Student: The target is a dehydrogenase from Planctomycetaceae: MSQLHKIRMAVIGVGALGRHHARILANMEGVDLIAVADPNAAQAQAVAEQHQTDWVTEYSEIIDQCDAVTLVAPTFLHHEIASNCLKQGKHILVEKPLTADVAQAQELIELALDHDCVLQVGHIERFNPAFELLCDSLTSVPRYLRAERLSPFPFRSLDIGVIHDLMIHDIELILHLTGTMPTKVEAFGSQIMGAHEDTVQARLQFPGGSIADITASRVNPEPRRSLSVWTSTENLTADLHTRQVSIQRPTHSMLTGPAMEDRMRAGEDVAELRTRVFGEFIETETIQASEEDALTAELLEFTNCVRNNTQPRVDGKAGLQAVQVADRVLESLQNNCINARLQAVKQKRVA

The starting design is an 89-residue minibinder: MSLAKQIEGMSESEAVKYMAEDQKEYAEALDDYDYPTIRAMLADYVGEDLAERAYAIVLAFQLGEYSDEIDFNSSVRELYFAFKAQQES

Modelled complex:
């Protein structure tokens, strides 16, 4: 008979996304989903009945019965609810963003440390199989990174701009790949549809000379989510929506044989060399990453970390650092807008 | 898990309104999640056979392809009838 302790868990917030937290946790080995919480009683009850669990309209009624919770509520509630859970020694996964501001995020990190709790942040792209395949395929330090996150205008989320709504996903991925904070941040962008930026290009420069270029737009006619990574020897590109990953790197024979320049200098036939490049000298590969559910992978990481008392791959520090860099991108953008206003004022007098 | 439980006892009008709000929430989730993840959610929501139809509505809503709320609700109503037919087979 297994003596393994089931983790007693609840889901706080069971709207369209939170109900899938409940679905996955209710079917997860080693988890006892004891309740769901939602101020909408009909919603909480329906989800609870579907998964043969209990429901409450106020999470505080059941928190003392839990070992861990997941929080799928509006951002403005994250700090209050997460603080209360952590102070009671409860492990928590908080959907992104961790909090509305850096000070609140720092407080949650300190509470998690003080109470020996796992704090995971729901940056789901870290569990995207295409991103994982890209990471697993790298053999050298990234030297240049390029990310694009483009969408048509969504007609929602107009109280924030694309840096914190879209770019933050790719910022977090890039921080993971580089393992460091940027030393310089430069940004340019446009405010087109309302009070916040709708398209932004940012350049991040890292210790050791690595560079990342990130584009986020909610005013692009076609959606795109891609991440390209160049090392000294490799070029990898992941389509983060379709999960296709392309990989280009030199073959063993290219690495151990004469450089292409030396072959050309020695008089080898260029037309013949050209036919051999992609295959004999540079291996090329396109892989469809696995179809596994990224939300399931995120929740498995959380529960495994709770069970083993280990740090999650996306901890509170990862969440804090992503927000800090996003804030620096926004600050750089705003400083550039100030300069453009001075130029626009001068041009207005000519008209 | 199942949309059947969520809309139990509702009139057609009530159920379509409920589903329309769900579709808008799935469109919001599409901003954060990739196709296979959303596809899995929709398969749980309306069943495997209707998941692609539900996804098409989510995507069209996200892309602003519906001319107005009546146009959007008409597509949701078609999904509702397909779902009800599925439940009765």
């Amino acid at each position: 008979m297994s003596q393994l302790h089931k983790i007693r868990m609840a889901v706080i917030g069971v709207g369209a996304l939170g109900r899938h937290h409940a679905r996955i946790l209710a079917n997860m080995e080693g988890v006892d989903l004891i309740a769901v919480a939602d101020p909408n009683a009909a919603q909480a009850q329906a989800v609870a009945e579907q998964h043969q669990t209990d429901w409450v309209t106020e999470y505080s009624e059941i928190i003392d019965q839990c070992d861990a919770v997941t929080l799928v509520a509006p951002t403005f509630l994250h700090h209050e609810i997460a603080s209360n859970c952590l102070k009671q020694g409860k492990h928590i996964l908080v959907e992104k963003p961790l909090t509305a501001d850096v000070a609140q995020a720092q407080e949650l990190i300190e509470l998690a440390l003080d109470h020996d709790c796992v704090l995971q942040v729901g940056h789901i792209e870290r569990f995207n199989p295409a991103f994982e395949l890209l990471c697993d395929s790298l053999t050298s330090v990234p030297r240049y990174l390029r990310a694009e996150r483009l969408s048509p205008f969504p007609f929602r989320s107009l109280d924030i701009g694309v840096i914190h709504d879209l770019m933050i996903h790719d910022i977090e991925l890039i921080l993971h790949l580089t393992g460091t904070m940027p030393t310089k941040v430069e940004a340019f962008g446009s405010q087109i549809m309302g009070a916040h930026e709708d398209t932004v290009q940012a350049r991040l420069q890292f210790p050791g000379g690595s560079i990342a270029d990130i584009t986020a737009s909610r005013v692009n006619p076609e959606p795109r989510r891609s991440l390209s990574v160049w090392t000294s020897t490799e070029n990898l590109t992941a389509d983060l929506h379709t999960r296709q990953v392309s990989i280009q790197r030199p073959t063993h024979s290219m690495l151990t044989g004469p450089a292409m320049e030396d072959r050309m200098r020695a008089g080898e036939d260029v037309a013949e060399l050209r036919t051999r490049v992609f295959g004999e000298f540079i291996e090329t590969e396109t892989i469809q990453a696995s179809e596994e559910d990224a939300l399931t992978a995120e929740l498995l990481e959380f529960t495994n970390c709770v069970r083993n008392n280990t740090q999650p791959r996306v901890d509170g520090k990862a969440g804090l650092q992503a927000v800090q860099v996003a804030d620096r991108v926004l600050e750089s953008l705003q400083n550039n807008c100030i300069n453009a206003r001075l130029q626009a004022v001068k041009q207005k007098r000519v008209a | 898990m199942s949309l059947a439980k969520q809309i139990e006892g509702m009139s057609e009008s009530e159920a379509v309104k409920y589903m329309a709000e769900d579709q808008k929430e799935y469109a919001e989730a599409l901003d954060d999640y990739d196709y296979p993840t959303i596809r899995a959610m929709l398969a749980d929501y309306v069943g495997e056979d209707l998941a692609e139809r539900a996804y098409a509505i989510v995507l069209a809503f996200q892309l602003g392809e519906y001319s107005d709320e009546i146009d959007f609700n008409s597509s949701v109503r078609e999904l509702y009838f397909a779902f009800k037919a599925q439940q009765e087979s």

Where do they meet?

Tutor: Mainly along binder helices 2 and 3 and their connecting loop. The target offers nonpolar surface at A16, L17 and I124, and basic residues, including R19, R23, K96, R156 and R243, that pair with binder aspartates. Binder helix 1 reaches target E49. Every structure and binding effect here is computed, not measured.

Student: Call the best design so far the parent. Is E25R+L30A a gain or a loss for binding?

Tutor: A large predicted loss. In the parent's helix 2, E25 hydrogen-bonds to the backbone of target A16, and the L30 backbone to target R225. The variant cannot be placed reliably. Arginine may suit this basic site poorly, but either replacement could be responsible.

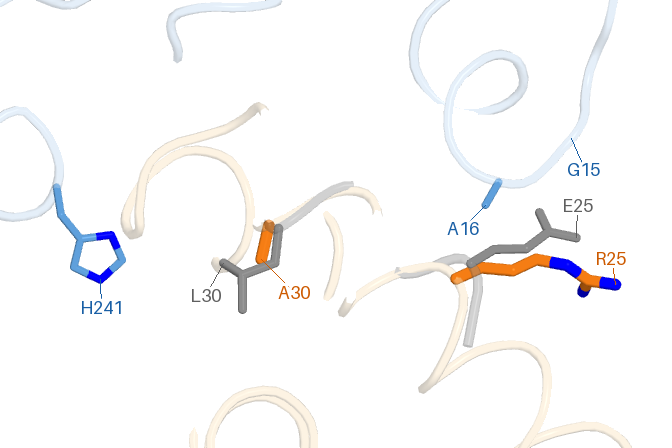
E25R+L30A near target A16 and H241, with old side chains gray, new ones orange and target residues blue. In every panel, a dashed line is a polar contact in that particular model; the text goes by what most predictions agree on, which may be fewer bonds.

Student: Does K5Y bring stronger binding than the parent's?

Tutor: Yes, stronger binding is predicted. The helix 1 lysine forms a salt bridge with target E49; tyrosine instead lies against both E49 and Q50, perhaps benefiting from its broad ring. Binder Y18 also gains a hydrogen bond to target R19, and binder M41 meets target L17. This becomes the parent.

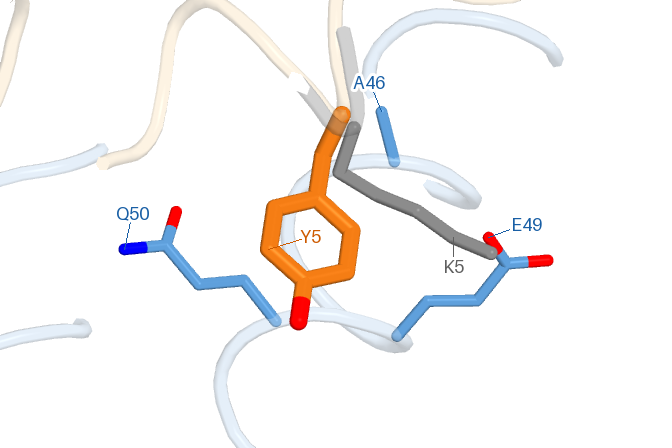
K5Y beside target A46, E49 and Q50.

Student: Is Y33I+T37D neutral?

Tutor: No, it is predicted to be very detrimental. The parent's loop residue Y33 rests on target L17 and I124, while its T37 hydrogen-bonds to target R243 and the A294 backbone. No dependable complex emerges, and the two replacements' effects cannot be separated.

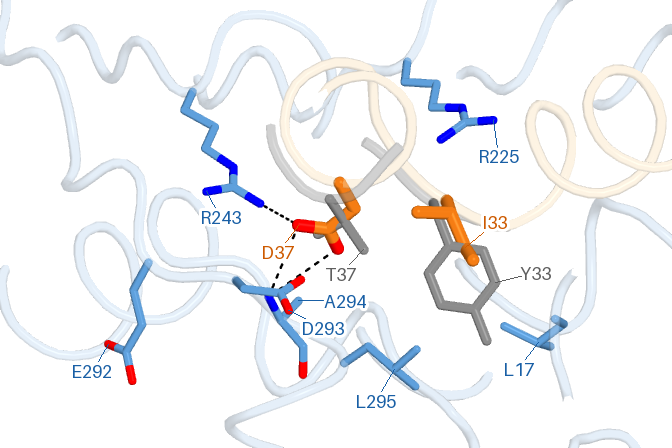
Y33I+T37D with target L17, R225, R243 and A294.

Student: Would M41F make a stronger or weaker binder?

Tutor: Neither; modelled binding is comparable, so methionine stays. On helix 3, phenylalanine keeps the contacts with target L17 and H20 and adds L295, without evident benefit.

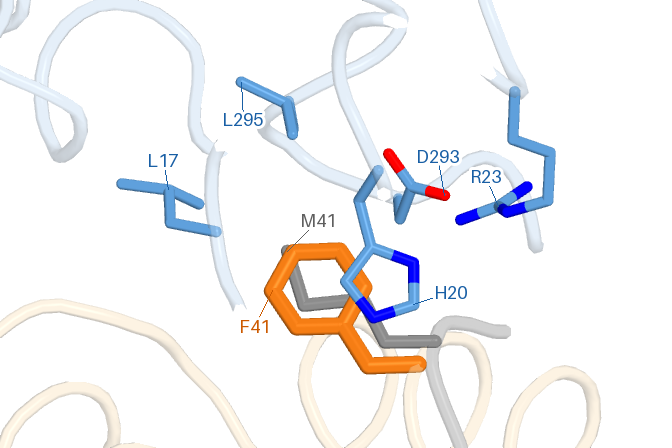
M41F among target L17, H20 and L295.

Student: Evaluate the effect of Q6D+D34Q on affinity.

Tutor: Predicted affinity decreases sharply. In the parent, Q6 hydrogen-bonds to target Q43, and loop residue D34 engages target N128, H241 and, through a salt bridge, R243. Losing that charge pair might contribute, but the variant's placement is uncertain and Q6D could matter too.

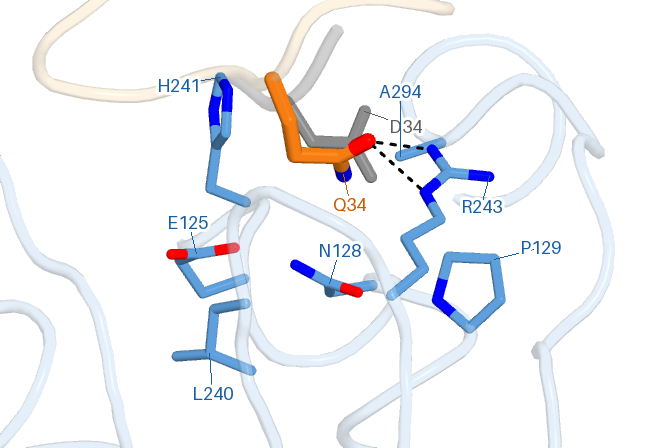
D34Q with target N128, H241 and R243.

Student: Is Y26W likely to hurt the interaction?

Tutor: Yes, it is expected to hurt. On helix 2, tyrosine touches target A16 and hydrogen-bonds to H20. Tryptophan bonds to the A16 backbone instead, and binder E28 loses its salt bridge with target R156. The bulkier ring may shift how the helix sits.

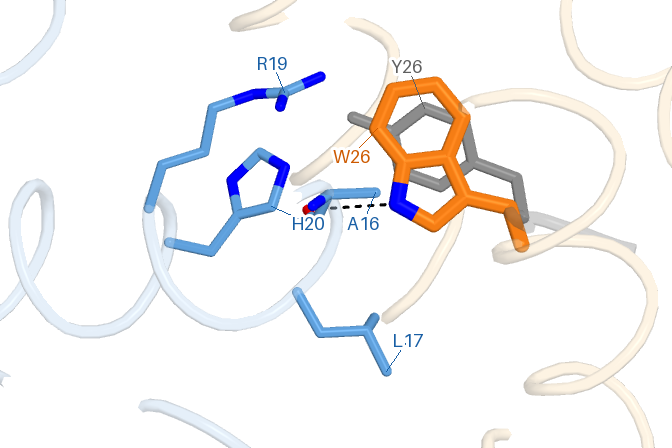
Y26W beside target A16 and H20.

Student: Is D34N a gain or a loss?

Tutor: A predicted loss. Asparagine is similar in size but uncharged: the salt bridge to target R243 and hydrogen bond to N128 give way to glancing contacts. Binder Y35 also lets go of target H241, suggesting that the loop's hold loosens.

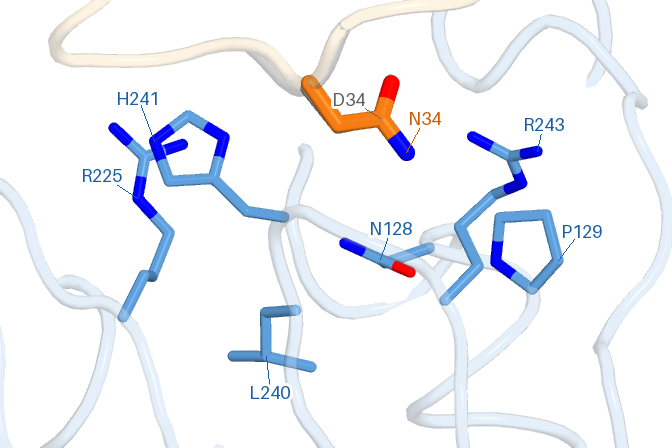
D34N among target N128, R225, H241 and R243.

Student: Does L30I strengthen binding?

Tutor: No, computed binding matches the parent, which keeps leucine. Both residues hydrogen-bond to target R225 through their backbone, which may explain the tolerance, although binder M41 loses contact with target L17.

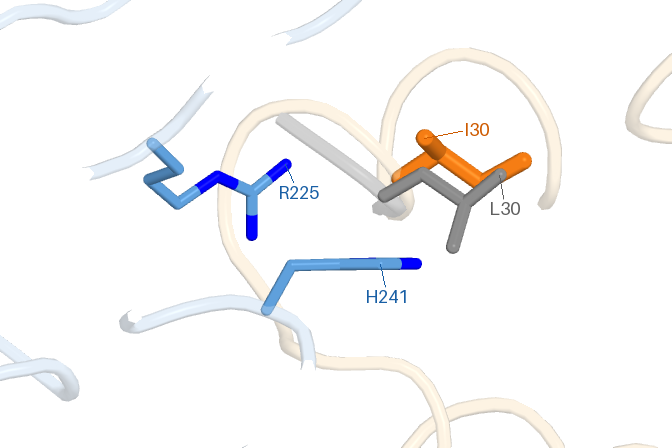
L30I near target R225 and H241.

Student: Is Y45H a neutral replacement?

Tutor: No, it is predicted to be detrimental. Either ring on helix 3 only grazes target R19. Neighbouring binder D44 loses contact with target H20, but position 45's own contacts do not explain the result.

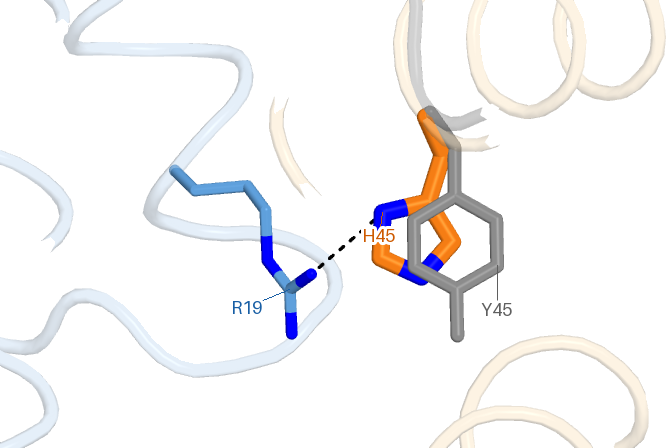
Y45H near target R19.

Student: With Y5E, is the binder stronger or weaker?

Tutor: Much weaker, by prediction. The ring that lies on target E49 and Q50 is gone, and no trustworthy arrangement remains. Since lysine and tyrosine are both accommodated here, repulsion from E49 is a plausible cause.

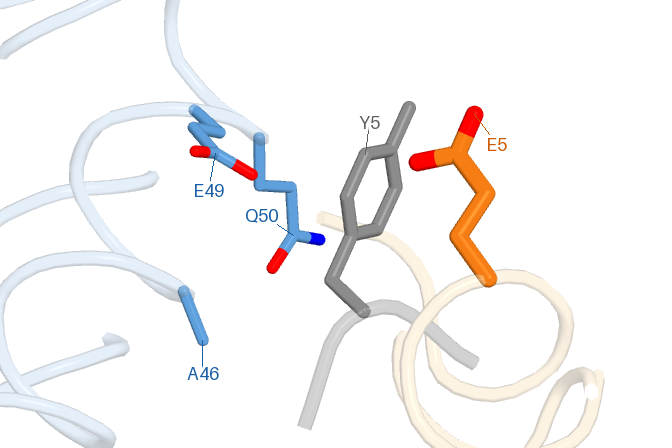
Y5E beside target A46, E49 and Q50.

Student: What does E28D+P36L do to affinity?

Tutor: Predicted affinity increases, making this the parent. The shorter D28 retains the salt bridge to target R156. Early in helix 3, leucine keeps proline's contact with target R243 and also reaches E291. The backbone of binder D31 gains a hydrogen bond to target R149. Neither replacement can be credited alone.

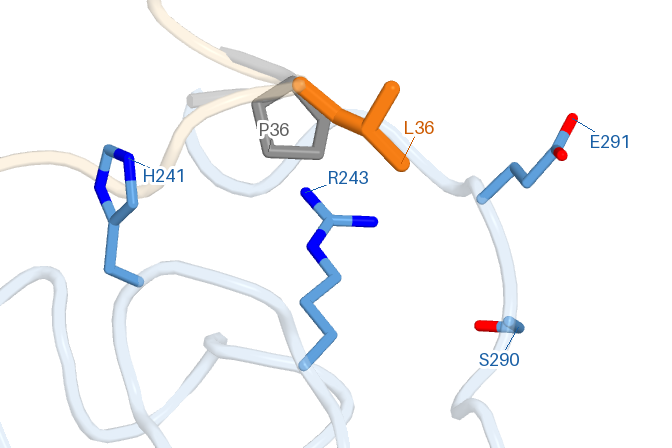
P36L with target R243 and E291.

Student: Is D34H likely to hurt?

Tutor: No, the modelled interaction stays about the same, so aspartate remains. Histidine still lies against target H241 and R243, exchanging the salt bridge for hydrogen bonds to both, while contacts elsewhere come and go. Compared with asparagine, this suggests that engaging those residues matters more than charge itself.

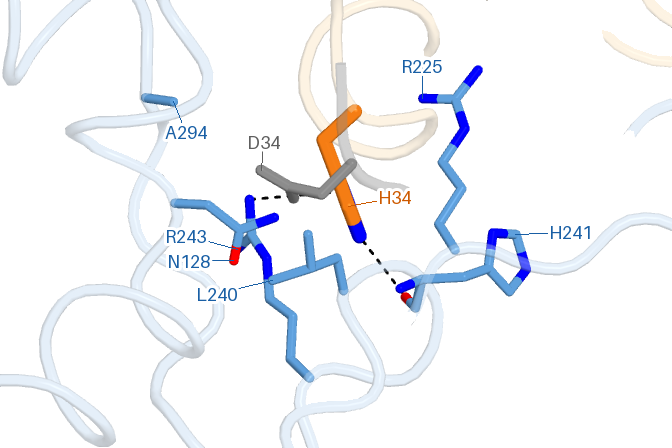
D34H among target N128, H241 and R243.

Student: Would you call A40R a gain or a loss?

Tutor: A predicted gain, and it is carried forward. Alanine on helix 3 merely brushes target R23. Arginine reaches an acidic target loop, forming a salt bridge with D293 and a hydrogen bond to the E291 backbone. These apparently outweigh the nearby positive charge of target R243.

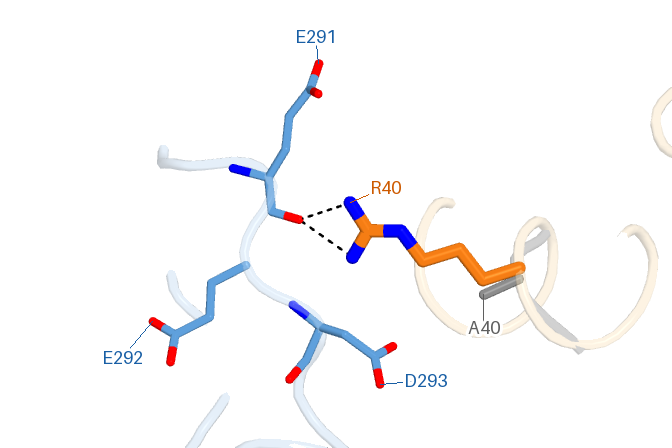
A40R beside target E291, E292 and D293.

Student: Does D68S bring stronger binding?

Tutor: No, predicted binding is level with the parent, which stands. Neither residue at this loop position makes lasting contact with the target.

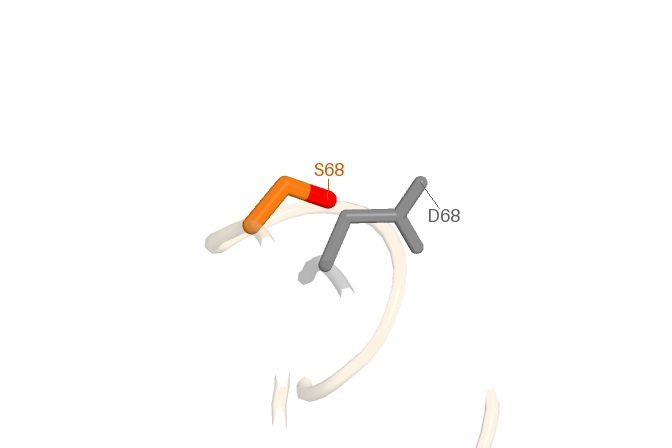
D68S, with no target residue close enough to draw.

Student: Is S2A neutral for binding?

Tutor: No, the prediction is strongly detrimental. Serine on helix 1 only skims target Q50, yet the variant has no reliable placement. The contacts do not explain so large an effect.

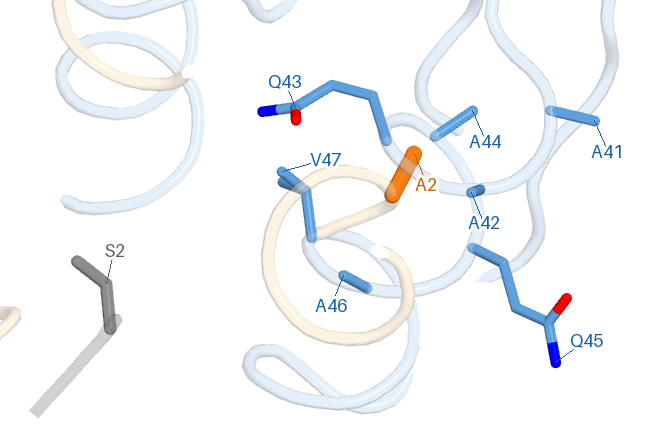
S2A laid onto the parent's pose, near target Q43, A46 and V47.

Student: Would Q6L+A29L give a stronger or weaker binder?

Tutor: Stronger, as modelled, so it becomes the parent. L6 gives up glutamine's hydrogen bond to target Q43 but stays against R19. On helix 2, L29 reaches target L17, where alanine has no persistent contact. Added nonpolar packing may help, though each replacement's share is unknown.

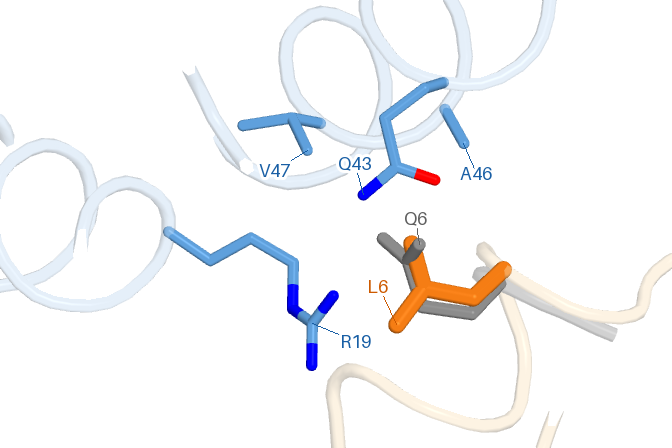
Q6L with target R19, Q43, A46 and V47.

Student: How does L30R+Y55R affect affinity?

Tutor: Predicted affinity decreases. R30 keeps the backbone hydrogen bond to target R225, while position 55 on helix 4 loses its faint contact with target H241. Despite some new contacts elsewhere, binder Y26 and Q62 no longer rest on target A16 and P152, respectively. Extra positive charge near target R225 may be unfavourable, but neither replacement is isolated.

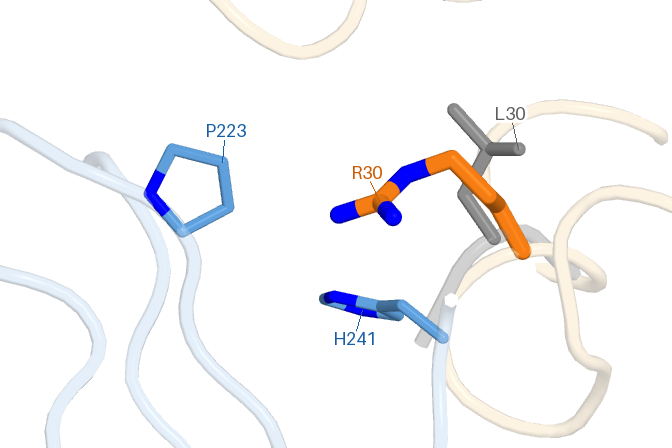
L30R near target P223 and H241.

Student: Which design is best overall?

Tutor: The one carrying K5Y+Q6L+E28D+A29L+P36L+A40R, predicted to bind far better than the start, with a confidently modelled interface: MSLAYLIEGMSESEAVKYMAEDQKEYADLLDDYDYLTIRRMLADYVGEDLAERAYAIVLAFQLGEYSDEIDFNSSVRELYFAFKAQQES

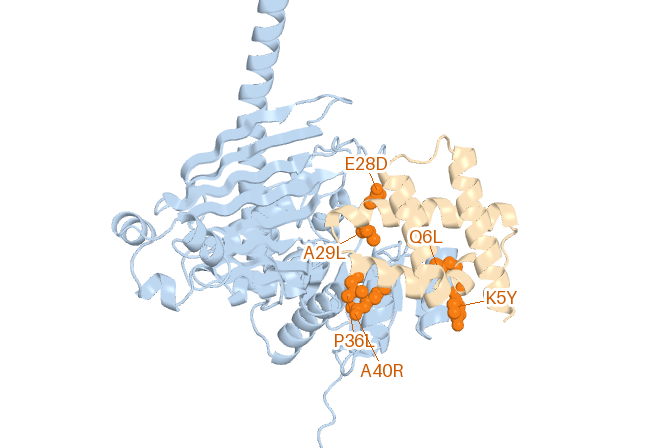
The final complex, with the target pale blue, the binder pale orange and side chains that differ from the start as orange spheres.

Student: What does this target want from a binder?

Tutor: The predictions favor acidic side chains facing its basic ones: binder D22, D28, D32, D34 and D44 pair with target R19, R156, K96, R243 and R23, respectively. Position 34 also accepts histidine, and arginine suits position 40, beside the target's acidic loop.

They also favor tyrosine at 5 against target E49 and Q50, and at 26 bonding to target H20. The best design covers target L17 with L29 and Y33, bonds T37 to target R243, and lays leucines 6 and 36 along target arginines, though the evidence for these comes from paired replacements.

They argue against glutamate at 5, tryptophan at 26 and asparagine at 34, and less conclusively against arginine at 25, 30 or 55. They also favor keeping binder S2 and Y45: a residue with little target contact is not necessarily free to change.